Engineer: The target is a bacterial PEP-CTERM protein-sorting domain-containing protein: MQNKILKGLSLALVLGAGSANAALMFDQNVTPDVIFGSGNANGSFTVDQNNGVELGLRGKLRHNAAGAPENTFNSNGDGTYSFNPGVAPTQAFPTAEWSFEWSINTNFDDSSGYNLSDLTFLLGLDSDPSLSTNFADSFDVINGAPCFDHALGNNGTGNGGGLATDCGAATAAADYSANIGSFNVAQNSWKPHWFLTGFDPTVDGTYDFFLAAFASDGSELARTSMQIIVGEGGSAEIPEPAPLMLLLSGLLGLTAARKFKKK

The starting binder is a nanobody, numbered sequentially along its chain: EVQLVESGGRLVRTGGSLRLSCAASGSLNGFATMGWFRQAPGKEREVVALISLLVGKTWHADFVKGRFTISRDNAKNTVYLQMNSLKPEDTAVYYCAAESFYDDGDYWGQGTQVTVSS

The predicted pose of the binder on its target:
């Protein structure tokens, strides 16, 4: 009896993050700035700020027609972001034109006093292009490995000013552990095929993302979410007859193969 | 600049097995993905298998499903392609490739020849 109630309470906590969706702020800057890379514009993040913790998610065009990144987010203003299906220009299968970008600030207003190592996190990664979701690929983006190369910083870090841990060094695990103990900001920009099992950029789909932060007692401090809508989005069934999808995939596959030959 | 060097290509009989190796001259930590591509005479280069180096997730083309397996050894900065149940249509030059995390650049090896005799 109680086990089913506890499972129901755990589901309600996940669905209680749906209440956080009602509190989400759309098309926001993150604090203090976008600290990865160089010249990446702030803005278009879907943000939650709660318990002194700020979490942000956005989509971004990573490969324009010339194959270069640009500050284009294609936000629909409601936590969804729209991109074209297909293998990205100048890239090979399975590279999409888009990336997803995330930001964690555990102390955005100086009220919490948390550094990154004080909390745990979950990046929800939906690998299912249909309207159903499969979060089996999800993991803790801060604590899920001995070292990540995230851009790390604090509330004074300027645009592109993040520190990335050298995960190739003999001291990588110790350095990363020290860095997440000293910093409250972490950010990264990631391609979907790096993390989503079976990702195919050529199919229309709806991909759900969430980012949540938890205190040491397991209580949820903040949660944000977004959707990446590719083409016409996902369906509950196979979206098109298989022969048509095979033709479209074959054409895009030929294009991708030629682009790899140039590299 | 990091160099990728393939090895292990040779002549094998139909139904045989072979393991290809791709050694990087430096750390793999600058790469997001590595993988294997092949080009048969008169054909376009095509993707065979990919591995995400961050989380170890793999992808295999349908035409090699269940026969080929990509894997890695981080300590040796090496990615492998285990090729089983080889067919004459698997005859090709096999290339190792890596995708950089930071500059979206691709790196290619010079290739290793695999020949499957009937």
């Amino acid at each position: 009896m109680q086990n089913k109630i506890l499972k129901g309470l755990s589901l309600a906590l996940v669905l209680g993050a749906g209440s956080a969706n009602a509190a989400l702020m759309f098309d926001q800057n993150v604090t203090p700035d976008v600290i990865f890379g160089s010249g990446n514009a702030n803005g278009s993040f879907t943000v939650d700020q709660n318990n002194g913790v700020e979490l942000g998610l956005r989509g971004k065009l990573r490969h324009n027609a010339a194959g270069a990144p640009e500050n284009t987010f294609n936000s629909n203003g409601d936590g969804t972001y729209s991109f074209n299906p297909g293998v990205a220009p100048t890239q090979a299968f399975p590279t999409a034109e888009w990336s997803f970008e995330w930001s964690i600030n555990t102390n955005f207003d100086d009220s919490s006093g948390y550094n990154l190592s004080d909390l745990t996190f979950l990046l929800g990664l939906d690998s299912d292009p249909s309207l159903s979701t499969n979060f089996a690929d999800s993991f803790d983006v801060i604590n899920g490995a001995p070292c990540f190369d995230h851009a790390l910083g604090n509330n004074g870090t300027g645009n592109g000013g993040g520190l990335a841990t050298d995960c190739g060094a003999a001291t990588a695990a110790a350095d990363y552990s020290a860095n997440i103990g000293s910093f409250n900001v972490a950010q990264n920009s990631w391609k979907p095929h790096w993390f989503l099992t079976g990702f195919d950029p050529t199919v229309d789909g709806t991909y759900d993302f969430f980012l949540a932060a938890f205190a040491s007692d397991g209580s949820e401090l903040a949660r944000t979410s977004m959707q990446i809508i590719v083409g016409e989005g996902g369906s509950a069934e196979i979206p098109e007859p298989a022969p048509l999808m095979l033709l479209l995939s074959g054409l895009l596959g030929l294009t991708a193969a030629r682009k790899f030959k140039k590299k | 600049e990091v160099q990728l060097v393939e090895s292990g290509g040779r002549l094998v009989r139909t139904g045989g097995s072979l393991r290809l190796s791709c050694a990087a001259s430096g750390s793999l930590n600058g790469f997001a993905t590595m993988g294997w591509f092949r080009q048969a005479p008169g054909k376009e280069r095509e993707v065979v298998a990919l591995i995400s180096l961050l989380v170890g997730k793999t992808w295999h083309a349908d035409f090699v499903k269940g026969r080929f397996t990509i894997s890695r050894d981080n300590a040796k900065n090496t990615v492998y392609l285990q090729m089983n149940s080889l067919k004459p249509e698997d005859t090709a030059v096999y290339y190792c490739a890596a995708e950089s995390f930071y500059d979206d650049g691709d790196y290619w090896g010079q290739g290793t020849q695999v020949t499957v005799s009937s």

Where does it sit?

Analyst: Around target Trp194, which all three CDR loops touch, with salt bridges to target Arg62, Asp137 and Lys191. Every structure and binding change here is computed, not measured. Each step edits the template, the best design so far.

Engineer: Binder Asp104 in CDR3 forms salt bridges with target Arg62 and Lys191 and touches His63. Describe what Asp104→Tyr does to affinity.

Analyst: Predicted affinity falls, so the template stays. The variant has no reliable pose, but losing a negative charge beside two basic residues is a plausible cost.

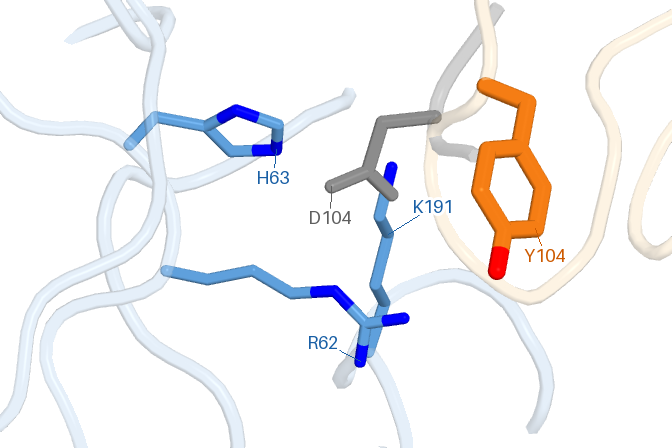
Asp104→Tyr laid onto the template's pose near target Arg62, His63 and Lys191, with the old side chain gray, the new orange and the target's residues blue. These views use one predicted model apiece and draw its polar contacts as dashes; some don't hold up in repeat predictions, and the text doesn't count them.

Engineer: Binder Asn29 in CDR1 rests against target Cys167 and hydrogen-bonds to its backbone. How is binding affected by Asn29→Trp?

Analyst: Hardly at all in the prediction, and the edit is not kept. The pose shifts, and tryptophan touches Cys167 without the hydrogen bond. Its broader surface may offset that loss here.

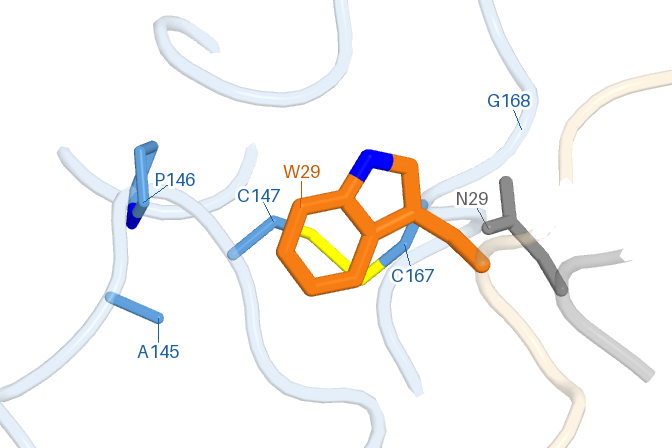
Asn29→Trp near target Cys147, Cys167 and Gly168.

Engineer: Binder Ser52 in CDR2 hydrogen-bonds to the backbone of target Trp194. Does Ser52→Asp improve affinity?

Analyst: No, predicted affinity drops sharply, and the template stands. No dependable pose emerges. A charged carboxylate may be costly to bury against this backbone.

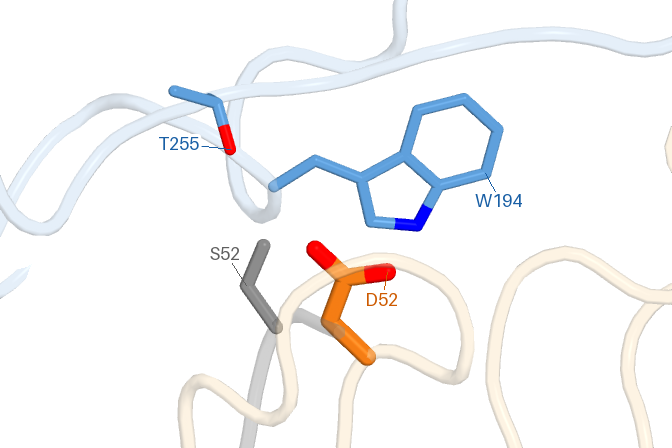
Ser52→Asp with target Trp194 and Thr255.

Engineer: Binder Trp59 in CDR2 lies against target Phe93. Tell me if Trp59→Leu compromises binding.

Analyst: It doesn't; predicted binding strengthens, and this becomes the template. Leucine meets target Pro94 instead, suggesting that a smaller hydrophobic group fits this loop better.

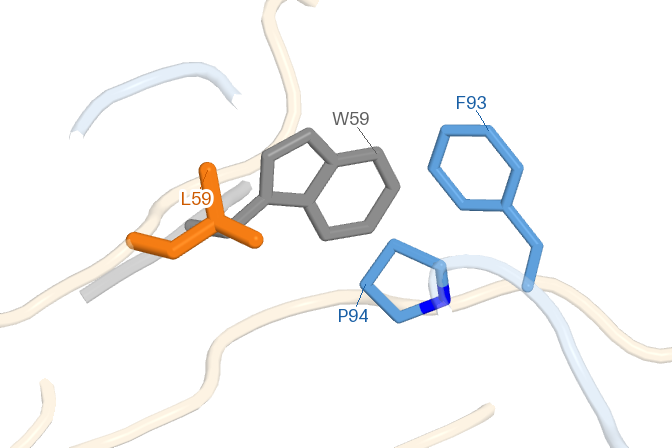
Trp59→Leu beside target Phe93 and Pro94.

Engineer: Binder Thr33 in CDR1 touches target Trp194. Does the Thr33→Phe variant lose affinity?

Analyst: Yes, it loses predicted affinity and is set aside. Its placement is uncertain, though the ring may be too bulky for this template's fit.

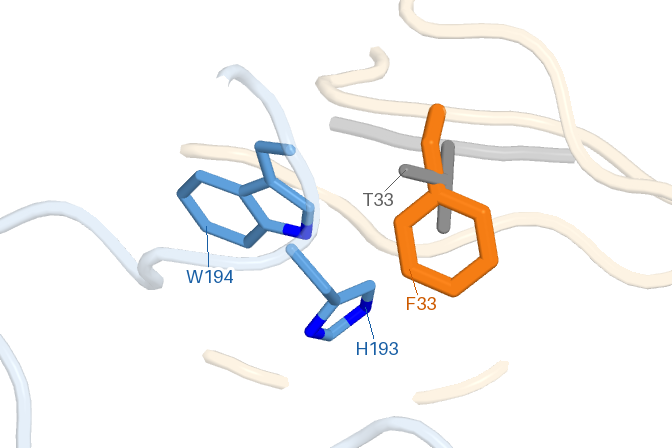
Thr33→Phe with target His193 and Trp194.

Engineer: Binder Ser52 still bonds to the backbone of target Trp194. Describe the change from Ser52→Pro.

Analyst: Predicted affinity rises, and proline joins the template. It has no stable target contact, but the pose shifts. Binder Val47 replaces Leu50 against target Pro94, and binder Leu54 moves from target Phe195 to Asp149 and Cys167. Proline restricts the backbone, so it may help by reshaping CDR2.

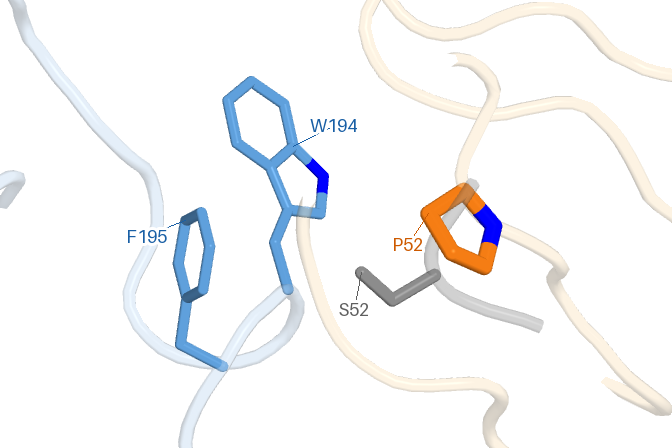
Ser52→Pro near target Trp194 and Phe195.

Engineer: Binder Gly56 in CDR2 only grazes target Trp194 and Phe195. How does Gly56→Leu affect binding?

Analyst: Very negatively in the prediction, so glycine stays. There is no trustworthy pose to inspect. The loop may need glycine's backbone freedom, or lack room for a side chain.

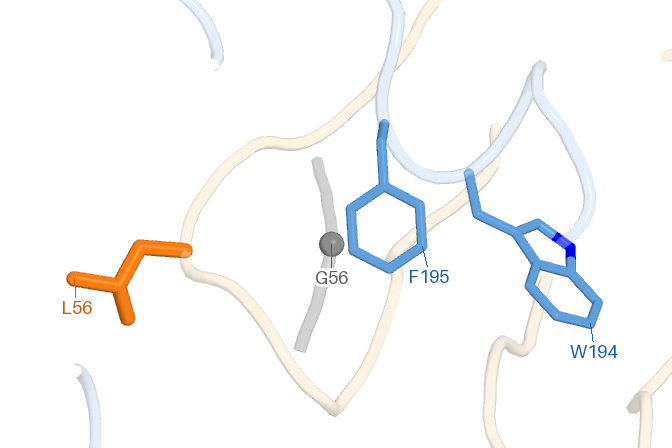
Gly56→Leu laid onto the template's pose beside target Trp194 and Phe195.

Engineer: Binder Val55 in CDR2 nestles among target Phe139, Phe148, Trp190 and Phe195. Binder Phe101 in CDR3 touches target Asp149, Trp190 and Trp194, and its backbone hydrogen-bonds to Arg62. Does Val55→Arg/Phe101→Trp improve affinity?

Analyst: No, computed affinity drops, and neither edit is kept. Arginine touches target Phe139 and bonds to the Asp137 backbone, while tryptophan adds Phe195 but loses the Arg62 bond. The pose shifts, gaining CDR1 contacts and shedding others at binder Val47 and Leu54. A charge in the aromatic cluster may be responsible, but the edits are not separated.

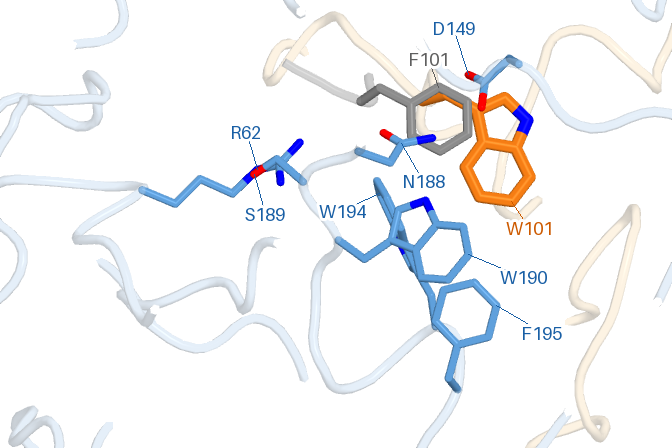
Phe101→Trp with target Arg62, Asp149, Trp190, Trp194 and Phe195.

Engineer: Binder Thr33 still touches target Trp194. Tell me if Thr33→Phe compromises binding on this template.

Analyst: No, modelled binding is about the same, so the template is unchanged. Phenylalanine also lies against Trp194. Only Ser52→Pro distinguishes this from the earlier attempt, so the shifted pose probably makes room.

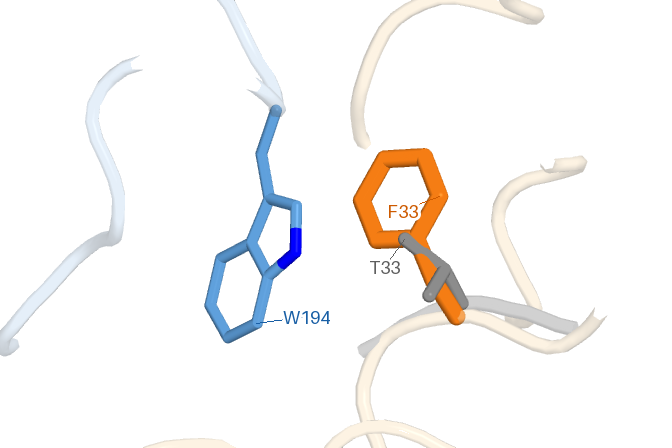
Thr33→Phe beside target Trp194.

Engineer: Binder Phe101 retains its contacts with target Arg62, Asp149, Trp190 and Trp194. Does Phe101→Tyr lose affinity?

Analyst: No, it gains a great deal of predicted affinity and becomes the template. Tyrosine keeps the ring's packing and hydrogen-bonds to target Asp149, though its backbone bond to Arg62 is gone. Binder Tyr102 also gains contact with target Ser189. The hydroxyl likely gives the aspartate a polar partner for little added bulk.

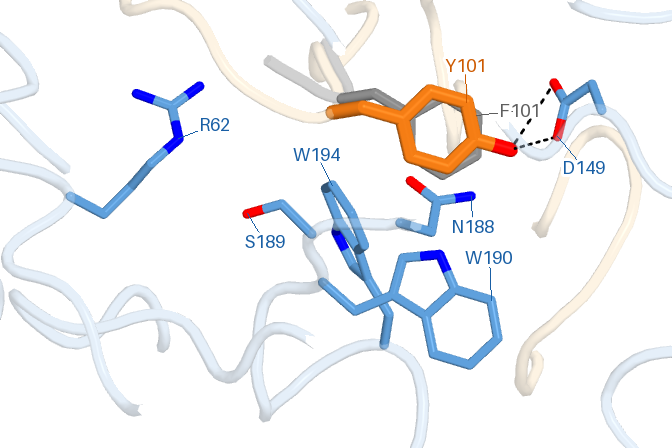
Phe101→Tyr with target Asp149, Ser189, Trp190 and Trp194.

Engineer: Binder Asn29 now just brushes target Asp166. Describe the effect of Asn29→Trp here.

Analyst: Predicted affinity falls steeply, so asparagine stays. Tryptophan reaches target Cys167 and Gly168, but binder Val47 loses a backbone hydrogen bond with target Phe93, and binder Tyr102 leaves target Ser189. Bulk that was tolerated earlier seems to disturb this template's contacts elsewhere.

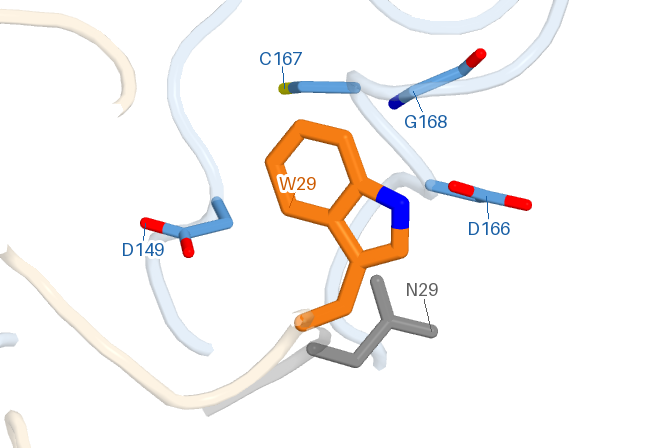
Asn29→Trp near target Asp166, Cys167 and Gly168.

Engineer: Binder Val55 contacts target Phe139, Phe148 and Phe195, while binder Tyr101 bonds to target Asp149 and touches Trp190 and Trp194. How is binding affected by Val55→Thr/Tyr101→Trp?

Analyst: It is predicted to suffer badly, and the template stands. Threonine only skims target Trp194 and Phe195, and tryptophan adds Phe195 but loses the Asp149 hydrogen bond. The pose shifts, separating binder Val47 from target Phe93 and Pro94. Lost hydrophobic packing and the missing hydroxyl could both contribute.

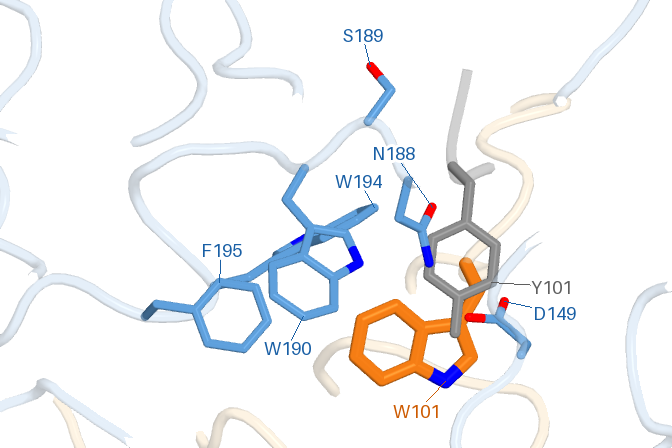
Tyr101→Trp with target Asp149, Trp190, Trp194 and Phe195.

Engineer: Binder Thr33 remains against target Trp194, and binder Asp104 now has no lasting target contact. Does Thr33→Phe/Asp104→Tyr improve affinity?

Analyst: Yes, predicted affinity improves, and both edits enter the template. Phenylalanine rests on Trp194, tyrosine finds no regular partner, and binder Asp103 gains a hydrogen bond to the backbone of target Ser38. Replacing Asp104 probably costs less with its salt bridges already gone. Neither edit can take sole credit, and their own contacts don't explain the gain.

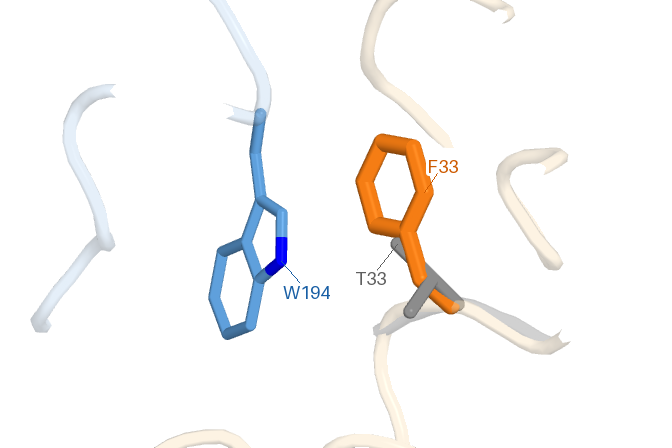
Thr33→Phe, from the paired edit, beside target Trp194.

Engineer: Binder Ala32 in CDR1 touches target Trp194. Binder Tyr102 in CDR3 lies against target Phe36, Gly37 and Ser189 and hydrogen-bonds to Asn188 and, through its backbone, Arg62. Does Ala32→Pro/Tyr102→Thr lose affinity?

Analyst: Yes, the predicted loss is large, and both edits are dropped. Proline still touches Trp194, but threonine scarcely reaches Arg62. Binder Asn29 gains a bond to target Asp166, while binder Leu54, Glu99 and Asp103 lose contacts. Removing tyrosine's broad footprint is the likely cause, though proline may contribute.

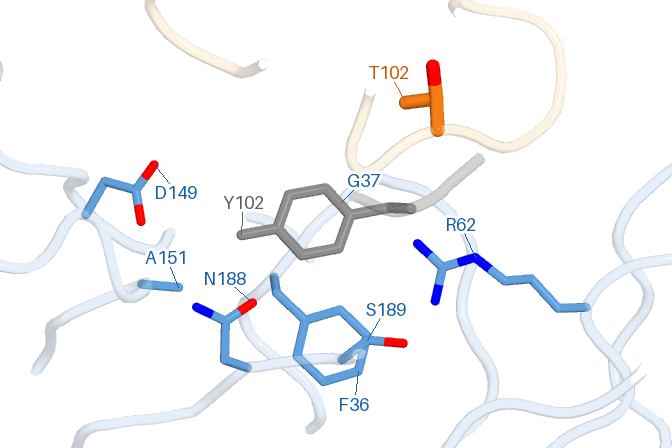
Tyr102→Thr with target Phe36, Gly37, Arg62, Asn188 and Ser189.

Engineer: Which design is best overall?

Analyst: The one carrying Thr33→Phe/Ser52→Pro/Trp59→Leu/Phe101→Tyr/Asp104→Tyr, which has a confidently modelled interface and is predicted to bind far better than the start: EVQLVESGGRLVRTGGSLRLSCAASGSLNGFAFMGWFRQAPGKEREVVALIPLLVGKTLHADFVKGRFTISRDNAKNTVYLQMNSLKPEDTAVYYCAAESYYDYGDYWGQGTQVTVSS

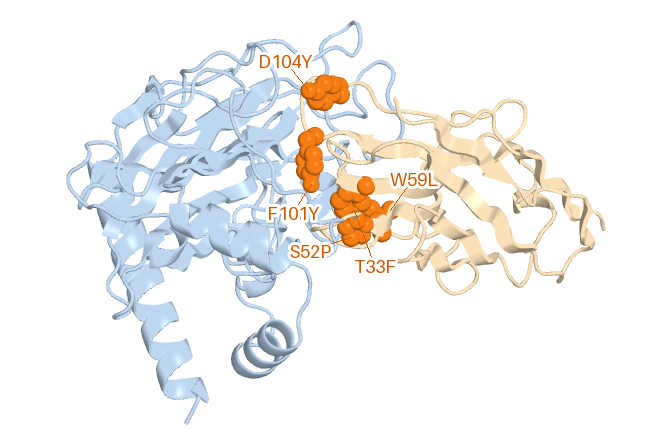
The final complex, with the target pale blue, the binder pale orange and side chains that differ from the start as orange spheres.

Engineer: What does this target want from a binder?

Analyst: The predictions favor hydrophobic cover for its aromatic patch. Binder Ala32, Phe33 and Tyr101 surround target Trp194, while binder Leu54 and Val55 meet the nearby phenylalanines. Binder framework residues Phe37, Arg45 and Val47 hold the target's Ala92 to Pro94 loop.

They also favor well-placed polar groups: tyrosines at binder 101 and 102 for target Asp149 and Asn188, Glu99 and Asp103 as the binder's further hydrogen-bonding partners, and binder Lys57 and Asp106 opposite target Asp137 and Lys191. Binder Pro52 and Leu59 seem to help the fit.

They disfavor aspartate at binder 52, leucine at 56 and, in the later pose, tryptophan at 29. Pairing a polar residue at 55 with tryptophan at 101 also fares poorly, as does proline at 32 with threonine at 102. Aromatic rings at 33 and 104 are favored only in context, so an edit is worth revisiting once the pose changes.